Substitutions in a minibinder against the Copine-C VWFA domain

The starting design is a 66-residue minibinder that rests two helices against its target, the VWFA domain of Copine-C from Dictyostelium discoideum. Every structure and outcome here is computed, and no binding has been measured.

Starting design: MTDEEFDEAIERLQELVRTLKRMAAETDSDFIRERLQDAIYKAATAILLVEVAQGLNQEEQARRSQ

Target: SLMTAIDCTGSNGSVNSFSGLHYNDLEKGGSAYARSIASVGSVLSSYDSDGFIDVFGFGGEYQGRTSHCFPFSLDPNVPSAFGVAGVLEMYNRNISKIPFSGPTNFASVIQEAIARASESRLPYQQKYTVLLIITDGEICDMDETIKCLVQASNLPLSVVIVGVGLSSFENMNLLDGDNGCLVDYKGNRAKRDIVQFVPFNKYSGNINALAQETLKEI

Backbone model:
């Protein structure tokens, strides 16, 4: 199954600013986030056995307060969209309705993916879960995120992080495990390397290279 | 298929979005405006998907020319 988490933090800039990463020109082309969803979502859609993709926001305001994992539909009874097209339509409809907040915390959406992957351990439903995180910024909860990823490494779960914009993404490369398997602050080691980081601007013109990089750890 | 065919399809979808936006701005009916806004979101989604299809087609043709 596929889950998507969209960064709604203030560092993305105003949704109404031409320089903002969520500036979404419905006529002349989508935001960096919309294009990432379209491209990477298309690559990952093969892991979605029933066509429904859970869609979350993080770092934005939901029901009057900052949430680090909320339904992007803004309706708790509608946690998913049908296909990549459904995710894109939900993004196009709702991104301008979400007040951006912060900080950039990944742990909550990773915990949601852990819960989903834990359900798939039923004897007749062995499914692989992929969490797609699209983000502009530097992670603010690095220690807690690593702890969650170490836990997640025991599950049929992979995490793909797509970086949009011009950040250096130093912490994302560390999460990717380029220097070995992750170890949390208690000394627990990840069982395997489950994180793949994809800097979107580097691959936006070559879908096969994007696919190879995205699927490298899956 | 050619890049020009994909470019033409995208351009026509962009023209449709412009027309739908104009129509949505003209009406005083919330019901009509909401249906037009829904159509705009679907057309915008189609643009993105045609762009993905174009990229896939370009890579397939590059592979075949080897």
């Amino acid at each position: 199954s596929l889950m998507t988490a969209i960064d709604c933090t203030g560092s993305n800039g105003s949704v109404n600013s031409f320089s903002g990463l969520h500036y979404n020109d419905l006529e002349k082309g989508g935001s960096a986030y919309a294009r990432s969803i379209a491209s990477v979502g298309s690559v990952l859609s093969s892991y979605d056995s029933d066509g429904f993709i859970d869609v979350f926001g993080f770092g934005g305001e939901y029901q009057g307060r900052t949430s680090h994992c909320f339904p992007f539909s803004l309706d708790p009874n509608v946690p998913s969209a049908f296909g990549v097209a459904g995710v894109l339509e939900m993004y196009n409809r709702n991104i301008s309705k979400i007040p951006f907040s912060g900080p950039t915390n990944f742990a909550s959406v990773i915990q949601e993916a852990i819960a989903r992957a834990s359900e798939s351990r039923l004897p007749y439903q062995q499914k692989y879960t992929v969490l797609l995180i699209i983000t502009d910024g530097e992670i603010c909860d690095m220690d807690e995120t690593i702890k969650c990823l170490v836990q997640a490494s025991n599950l049929p779960l992979s995490v793909v992080i797509v970086g949009v914009g011009l950040s250096s993404f130093e912490n994302m490369n560390l999460l990717d495990g380029d220097n070995g398997c992750l170890v949390d602050y208690k000394g627990n080691r990840a069982k395997r390397d489950i994180v793949q980081f994809v800097p979107f601007n580097k691959y936006s013109g070559n879908i096969n290279a994007l696919a190879q990089e995205t699927l490298k750890e899956i | 298929m050619t890049d020009e065919e994909f470019d033409e399809a995208i351009e026509r979808l962009q023209e449709l979005v412009r027309t739908l936006k104009r129509m949505a701005a003209e009406t005083d009916s919330d019901f009509i405006r909401e249906r037009l806004q829904d159509a705009i979101y679907k057309a915008a989604t189609a643009i993105l998907l045609v762009e993905v299809a174009q990229g896939l087609n370009q890579e397939e043709q590059a592979r075949r020319s080897q």

On the binder's first helix, Q14, V17 and R18 gather around E27 in a target loop. The second helix supplies the rest of the interface. Its D38 and K42 form salt bridges with target R93 and E89, while Y41, A44, T45, L48, L49 and V52 cover a surface that includes target L26, A38, A85, L88 and N92. Farther along, binder L56 and E59 reach target I207 and N208. Each step makes one substitution in the template, meaning the best design so far.

1. Binder D38 forms a salt bridge with target R93. What happens when D38K reverses its charge? The substitution is predicted to be neutral, and the template stays. K38 finds no lasting partner. Elsewhere, binder K21 pairs with target E27 as Q14 lets go of it, V17 reaches target L26, and T45 loses its hydrogen bond to target N92. The bridge to R93 may be dispensable, or the new contacts may offset its loss.

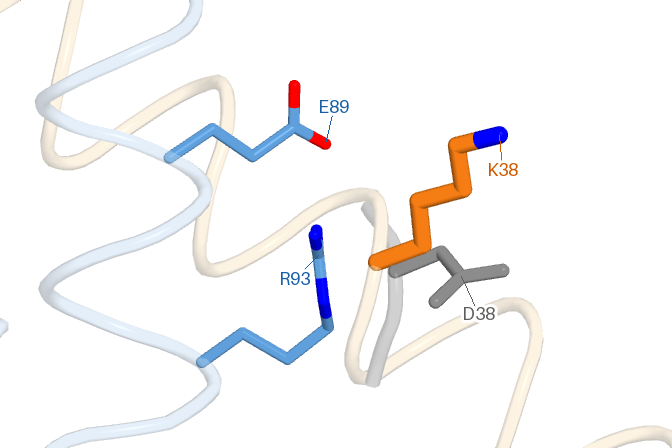
D38K beside target E89 and R93, with the old side chain in gray, the new one in orange and target residues in blue. Dashes in these pictures mark polar contacts in a single prediction; the text goes by what most predictions agree on, which may be fewer bonds.

2. Binder A44, midway along the second helix, lies against target L26. How does A44Y fare? It ranks far lower and is discarded. The tyrosine touches target L26 and E27, but binder Q14 and V17 lose their hold on E27, although K21 gains a salt bridge there. The ring probably needs more room than the space beside this loop allows.

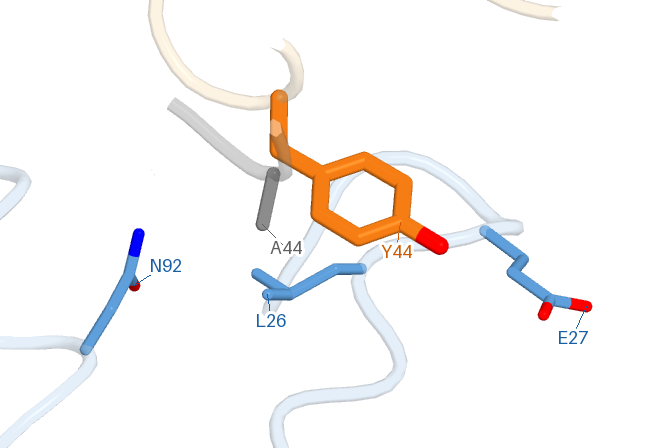
A44Y with target L26, E27 and N92.

3. Binder Q14 touches target E27 and hydrogen-bonds to its backbone. What does Q14M do? It is predicted to be beneficial and enters the template. M14 settles against target K28, binder A44 meets target G29, and K21 replaces R18 in the salt bridge to E27. Binder T45 loses its hydrogen bond to target N92, and L49 parts from target L88. Methionine plausibly suits the hydrocarbon stretch of K28. The K21 bridge is a less convincing explanation, since it also appears in steps 1 and 2.

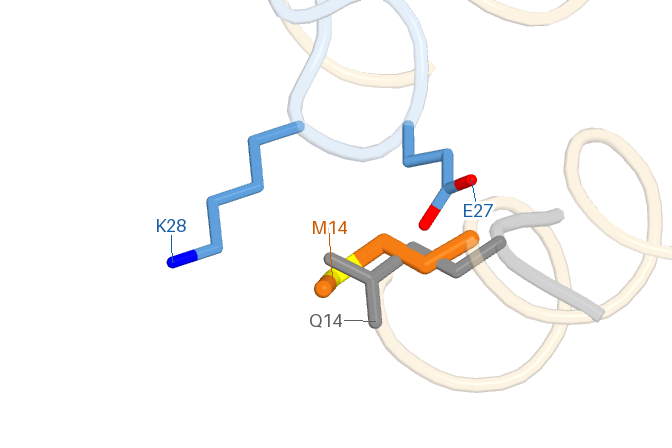
Q14M with target E27 and K28.

4. Near the end of the second helix, binder E59 now touches target I207 and N208. How does the nonpolar substitution E59L compare? The two designs rank about level, so E59 stays. Leucine keeps the contact with N208, and binder L49 picks up target A85. This peripheral position seems to have little preference between the two side chains.

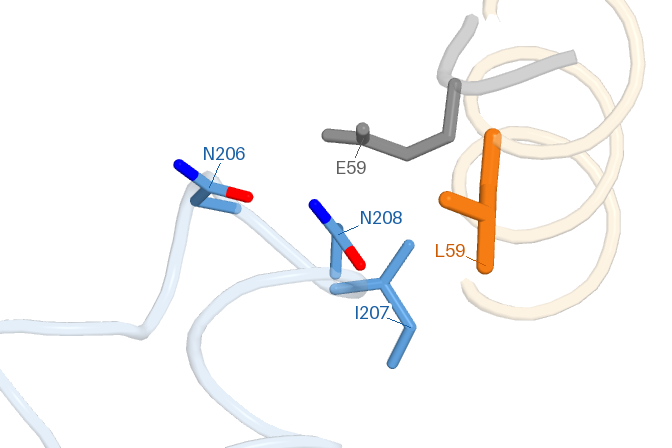
E59L with target N206, I207 and N208.

5. Binder Q37, on the second helix, makes no consistent contact with the target. What follows from Q37F? The result is a large predicted loss, and the template is unchanged. Phenylalanine finds no stable partner either, yet the binder shifts, separating A44 from target G29 and I47 from target K28 and G29. Losing that packing may account for the cost, but the contacts do not explain why the shift occurs.

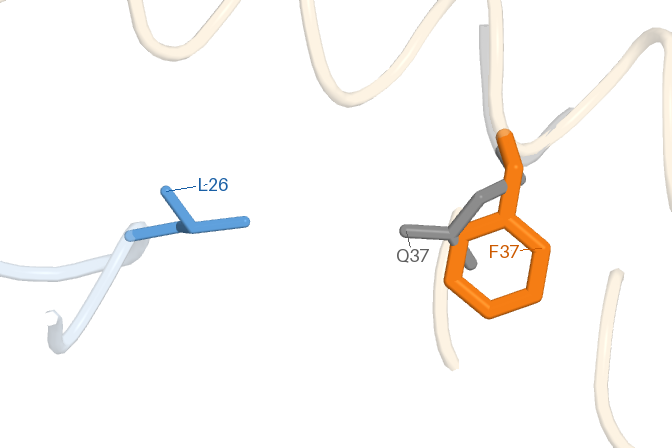
Q37F with target L26.

6. Binder L49 only grazes target A85 and L88. What is the effect of L49R? It is predicted to be strongly deleterious and is dropped. The binder adopts a different placement, in which R49 forms salt bridges with target D176 and E217, hydrogen-bonds to the F197 backbone and touches V198 and T214. A charged group is probably unwelcome on the original nonpolar patch. The new contacts look attractive, but they belong to another arrangement and cannot be counted as additions to the old one.

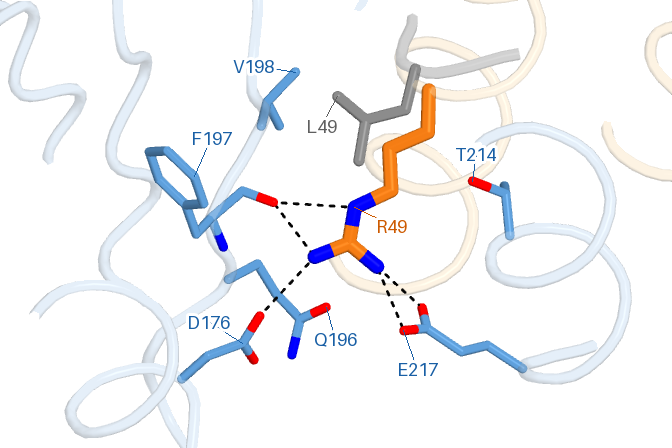
L49R with target D176, F197, V198, T214 and E217, the old binder being overlaid on the new pose.

7. Binder I47 rests on K28 and G29 in the target loop. Does the isomeric substitution I47L matter? The variant is inferior by the score, so I47 remains. Leucine touches the same residues, and binder L48 even gains target A38. The contacts offer no clear explanation, though isoleucine's branching may fit the loop more closely.

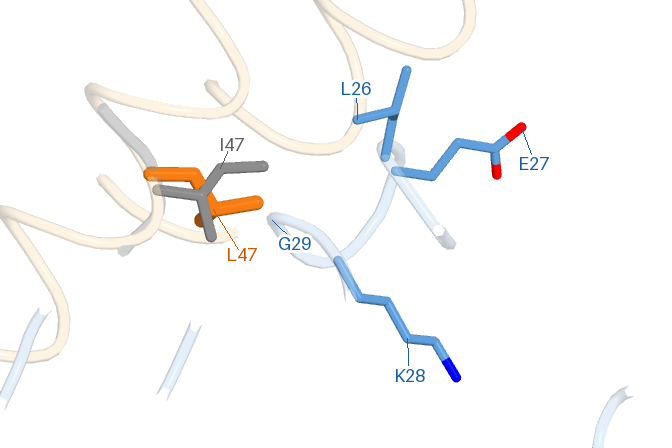
I47L with target L26, E27, K28 and G29.

8. Binder L48 sits among target G29, A34, R35 and L88. What comes of shortening it through L48V? This is predicted to diminish binding and is not kept. Valine retains G29 and R35 and adds A38, but it no longer reaches A34 or L88, although binder L49 now touches the latter. Leucine's length is probably needed to fill this site, and valine is also generally less comfortable in a helix.

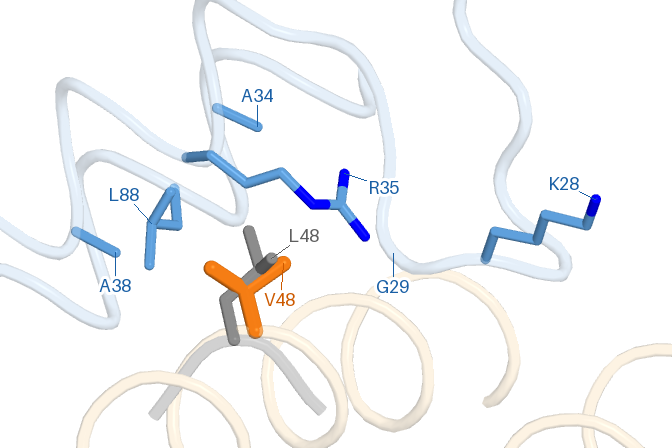
L48V with target G29, A34, R35, A38 and L88.

9. Binder L56 makes a nonpolar contact with target I207. Where does L56E rank? It comes out about even with the template, which keeps L56. Glutamate leaves I207 and only brushes target N208. The leucine contact apparently contributes little, perhaps because it lies near the edge of the interface.

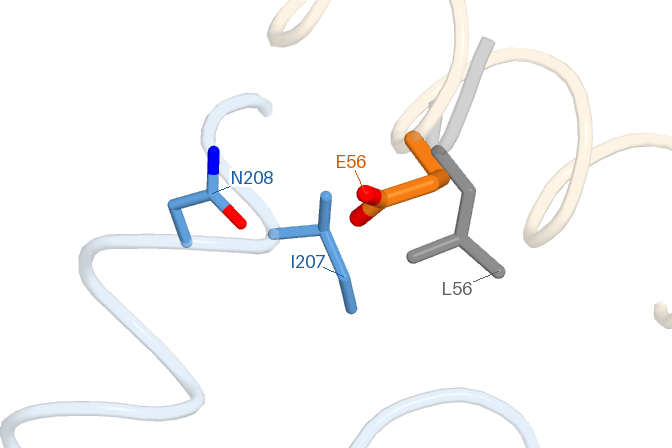
L56E with target I207 and N208.

10. Binder G55 has no side chain and scarcely meets target I207. What does G55E bring? It brings a predicted gain and joins M14 in the template. E55 lies against target G205 and I207. The side chain likely spans a gap that glycine leaves open, and replacing glycine may also steady the helix. No salt bridge appears, so the step does not show that a negative charge is needed.

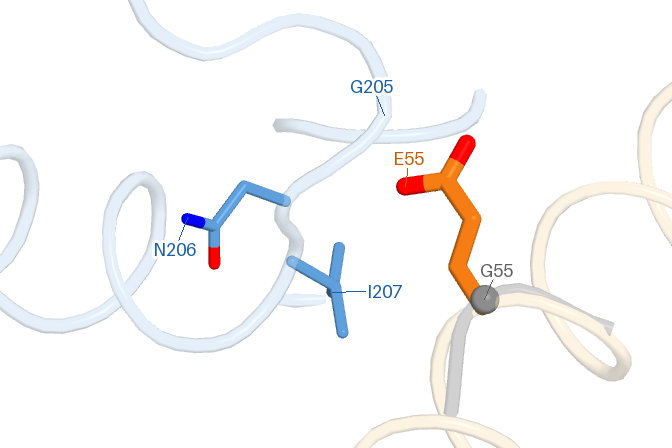
G55E with target G205, N206 and I207.

11. Binder T45 contacts target A85 and L88 in the middle of the interface. How does the design respond to T45A? It is superior by the score, and A45 is carried forward. Alanine touches only L88. Binder Y41 gains a backbone hydrogen bond with target N92, and E55 gains one to the backbone of target I207, while L48 loses touch with target L88. A smaller residue that favors helices may let the whole second helix seat better.

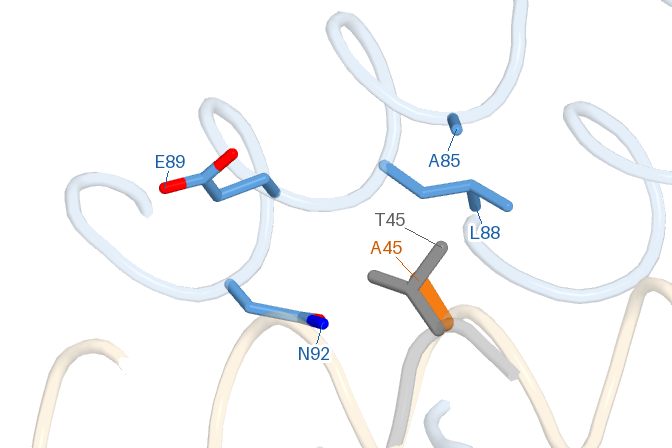
T45A with target A85, L88, E89 and N92.

12. Binder D38 still pairs with target R93. What if D38E lengthens the acid by one carbon? The ranking hardly moves, and D38 is retained. E38 makes the same salt bridge. Together with step 1, this suggests that the position tolerates changes in both length and charge.

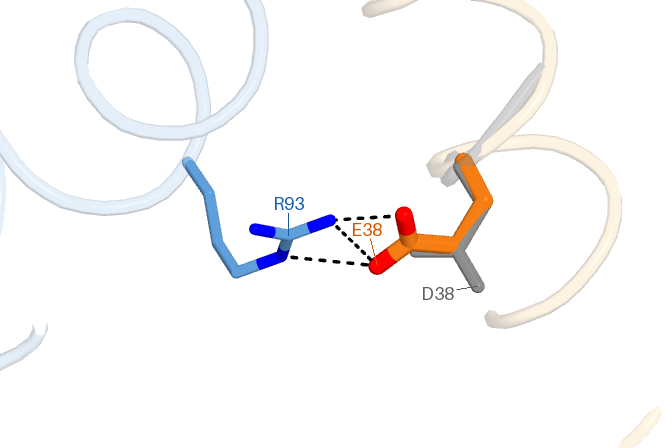
D38E with target R93.

13. Binder R18 touches target E27 but no longer forms a salt bridge with it. How does R18Y turn out? It is predicted to be neutral and is not adopted. Tyrosine also rests on E27. With binder K21 supplying the opposite charge, position 18 probably needs no charge of its own.

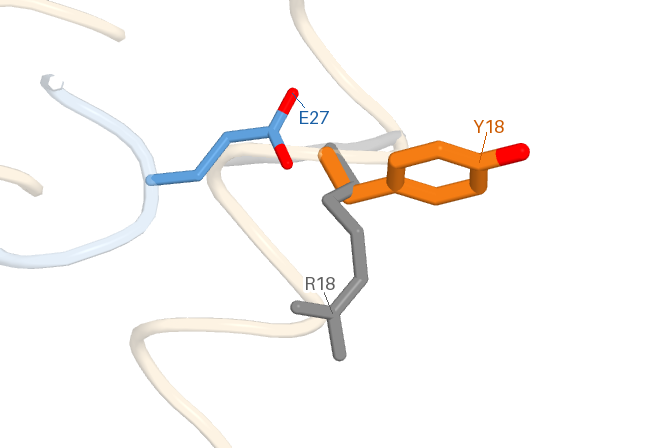
R18Y with target E27.

14. Binder A25, on the first helix, has no regular contact with the target. Does A25S change anything? There is no appreciable predicted gain or loss, so the template stands. Serine also stays clear of the target, and a small change away from the interface presumably leaves the fit undisturbed.

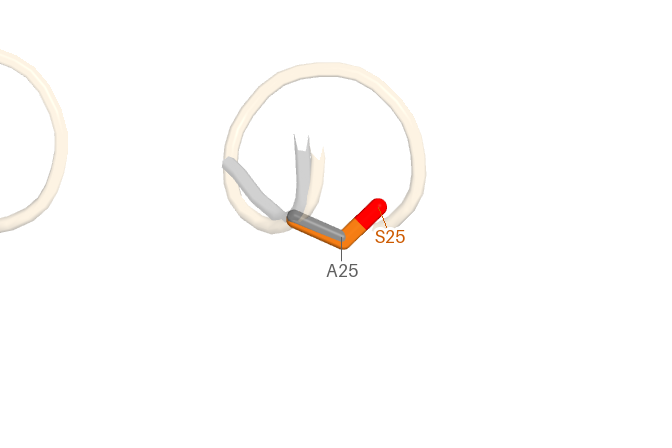
A25S, with no target residue near enough to be drawn.

15. Binder K42 lies against target E89 and forms a salt bridge with it. What results from K42R? The variant ranks much the same, and K42 stays. Arginine preserves both interactions but brings its positive charge near target R93. Either basic residue appears to serve, and any advantage of arginine may be cancelled by that repulsion.

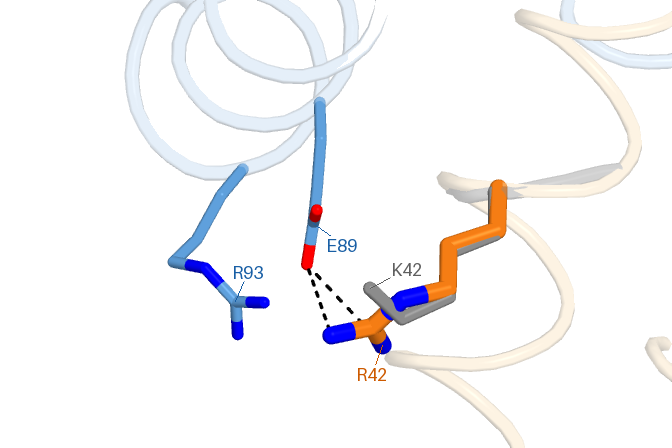
K42R with target E89 and R93.

16. Binder A45 touches target L88. What happens when A45V adds nonpolar bulk? The design ranks lower, and alanine is kept. Valine reaches target A85, L88 and E89, but binder Y41 loses its backbone hydrogen bond with target N92, and L49 comes away from A85 and L88. Valine and threonine both branch close to the backbone and both rank below alanine, which suggests that such bulk props the helix away from the target.

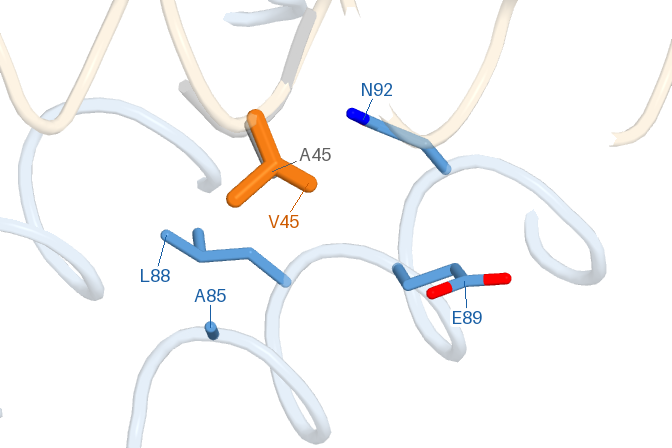
A45V with target A85, L88, E89 and N92.

The best design overall is the template from step 11, carrying Q14M, T45A and G55E. It ranks far higher than the starting design, and its interface is predicted with confidence.

Final design: MTDEEFDEAIERLMELVRTLKRMAAETDSDFIRERLQDAIYKAAAAILLVEVAQELNQEEQARRSQ

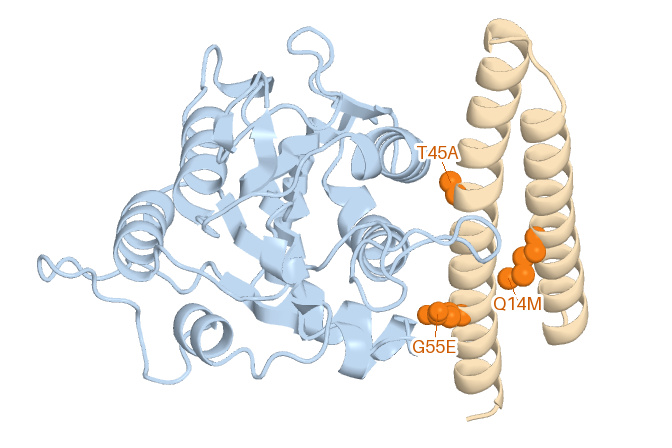
The whole final complex, with the target in pale blue, the binder in pale orange and the side chains that differ from the start as orange spheres.

Against this target, the predictions favor a closely seated second helix with a mostly nonpolar center. That means alanine at binder positions 44 and 45, facing target L26 and L88, and isoleucine at 47 against target K28 and G29. Leucine is favored at 48, beside target A34 and R35, and at 49, beside target A85 and L88. On either side of this center, methionine at 14 reaches target K28, and glutamate at 55 reaches target G205 and I207.

Binder Y41 and V52 extend the modelled packing, and K21 and E51 pair with target E27 and R35, though no step tests these four. Lysine or arginine at binder position 42 maintains the bridge to target E89, while positions 18, 25, 38, 56 and 59 tolerate the substitutions tried. The predictions disfavor an aromatic ring at 37 or 44, a branched residue at 45, leucine at 47, valine at 48 and arginine at 49. They favor side chains that preserve the fit of their neighbors over those that gain contacts at their neighbors' expense.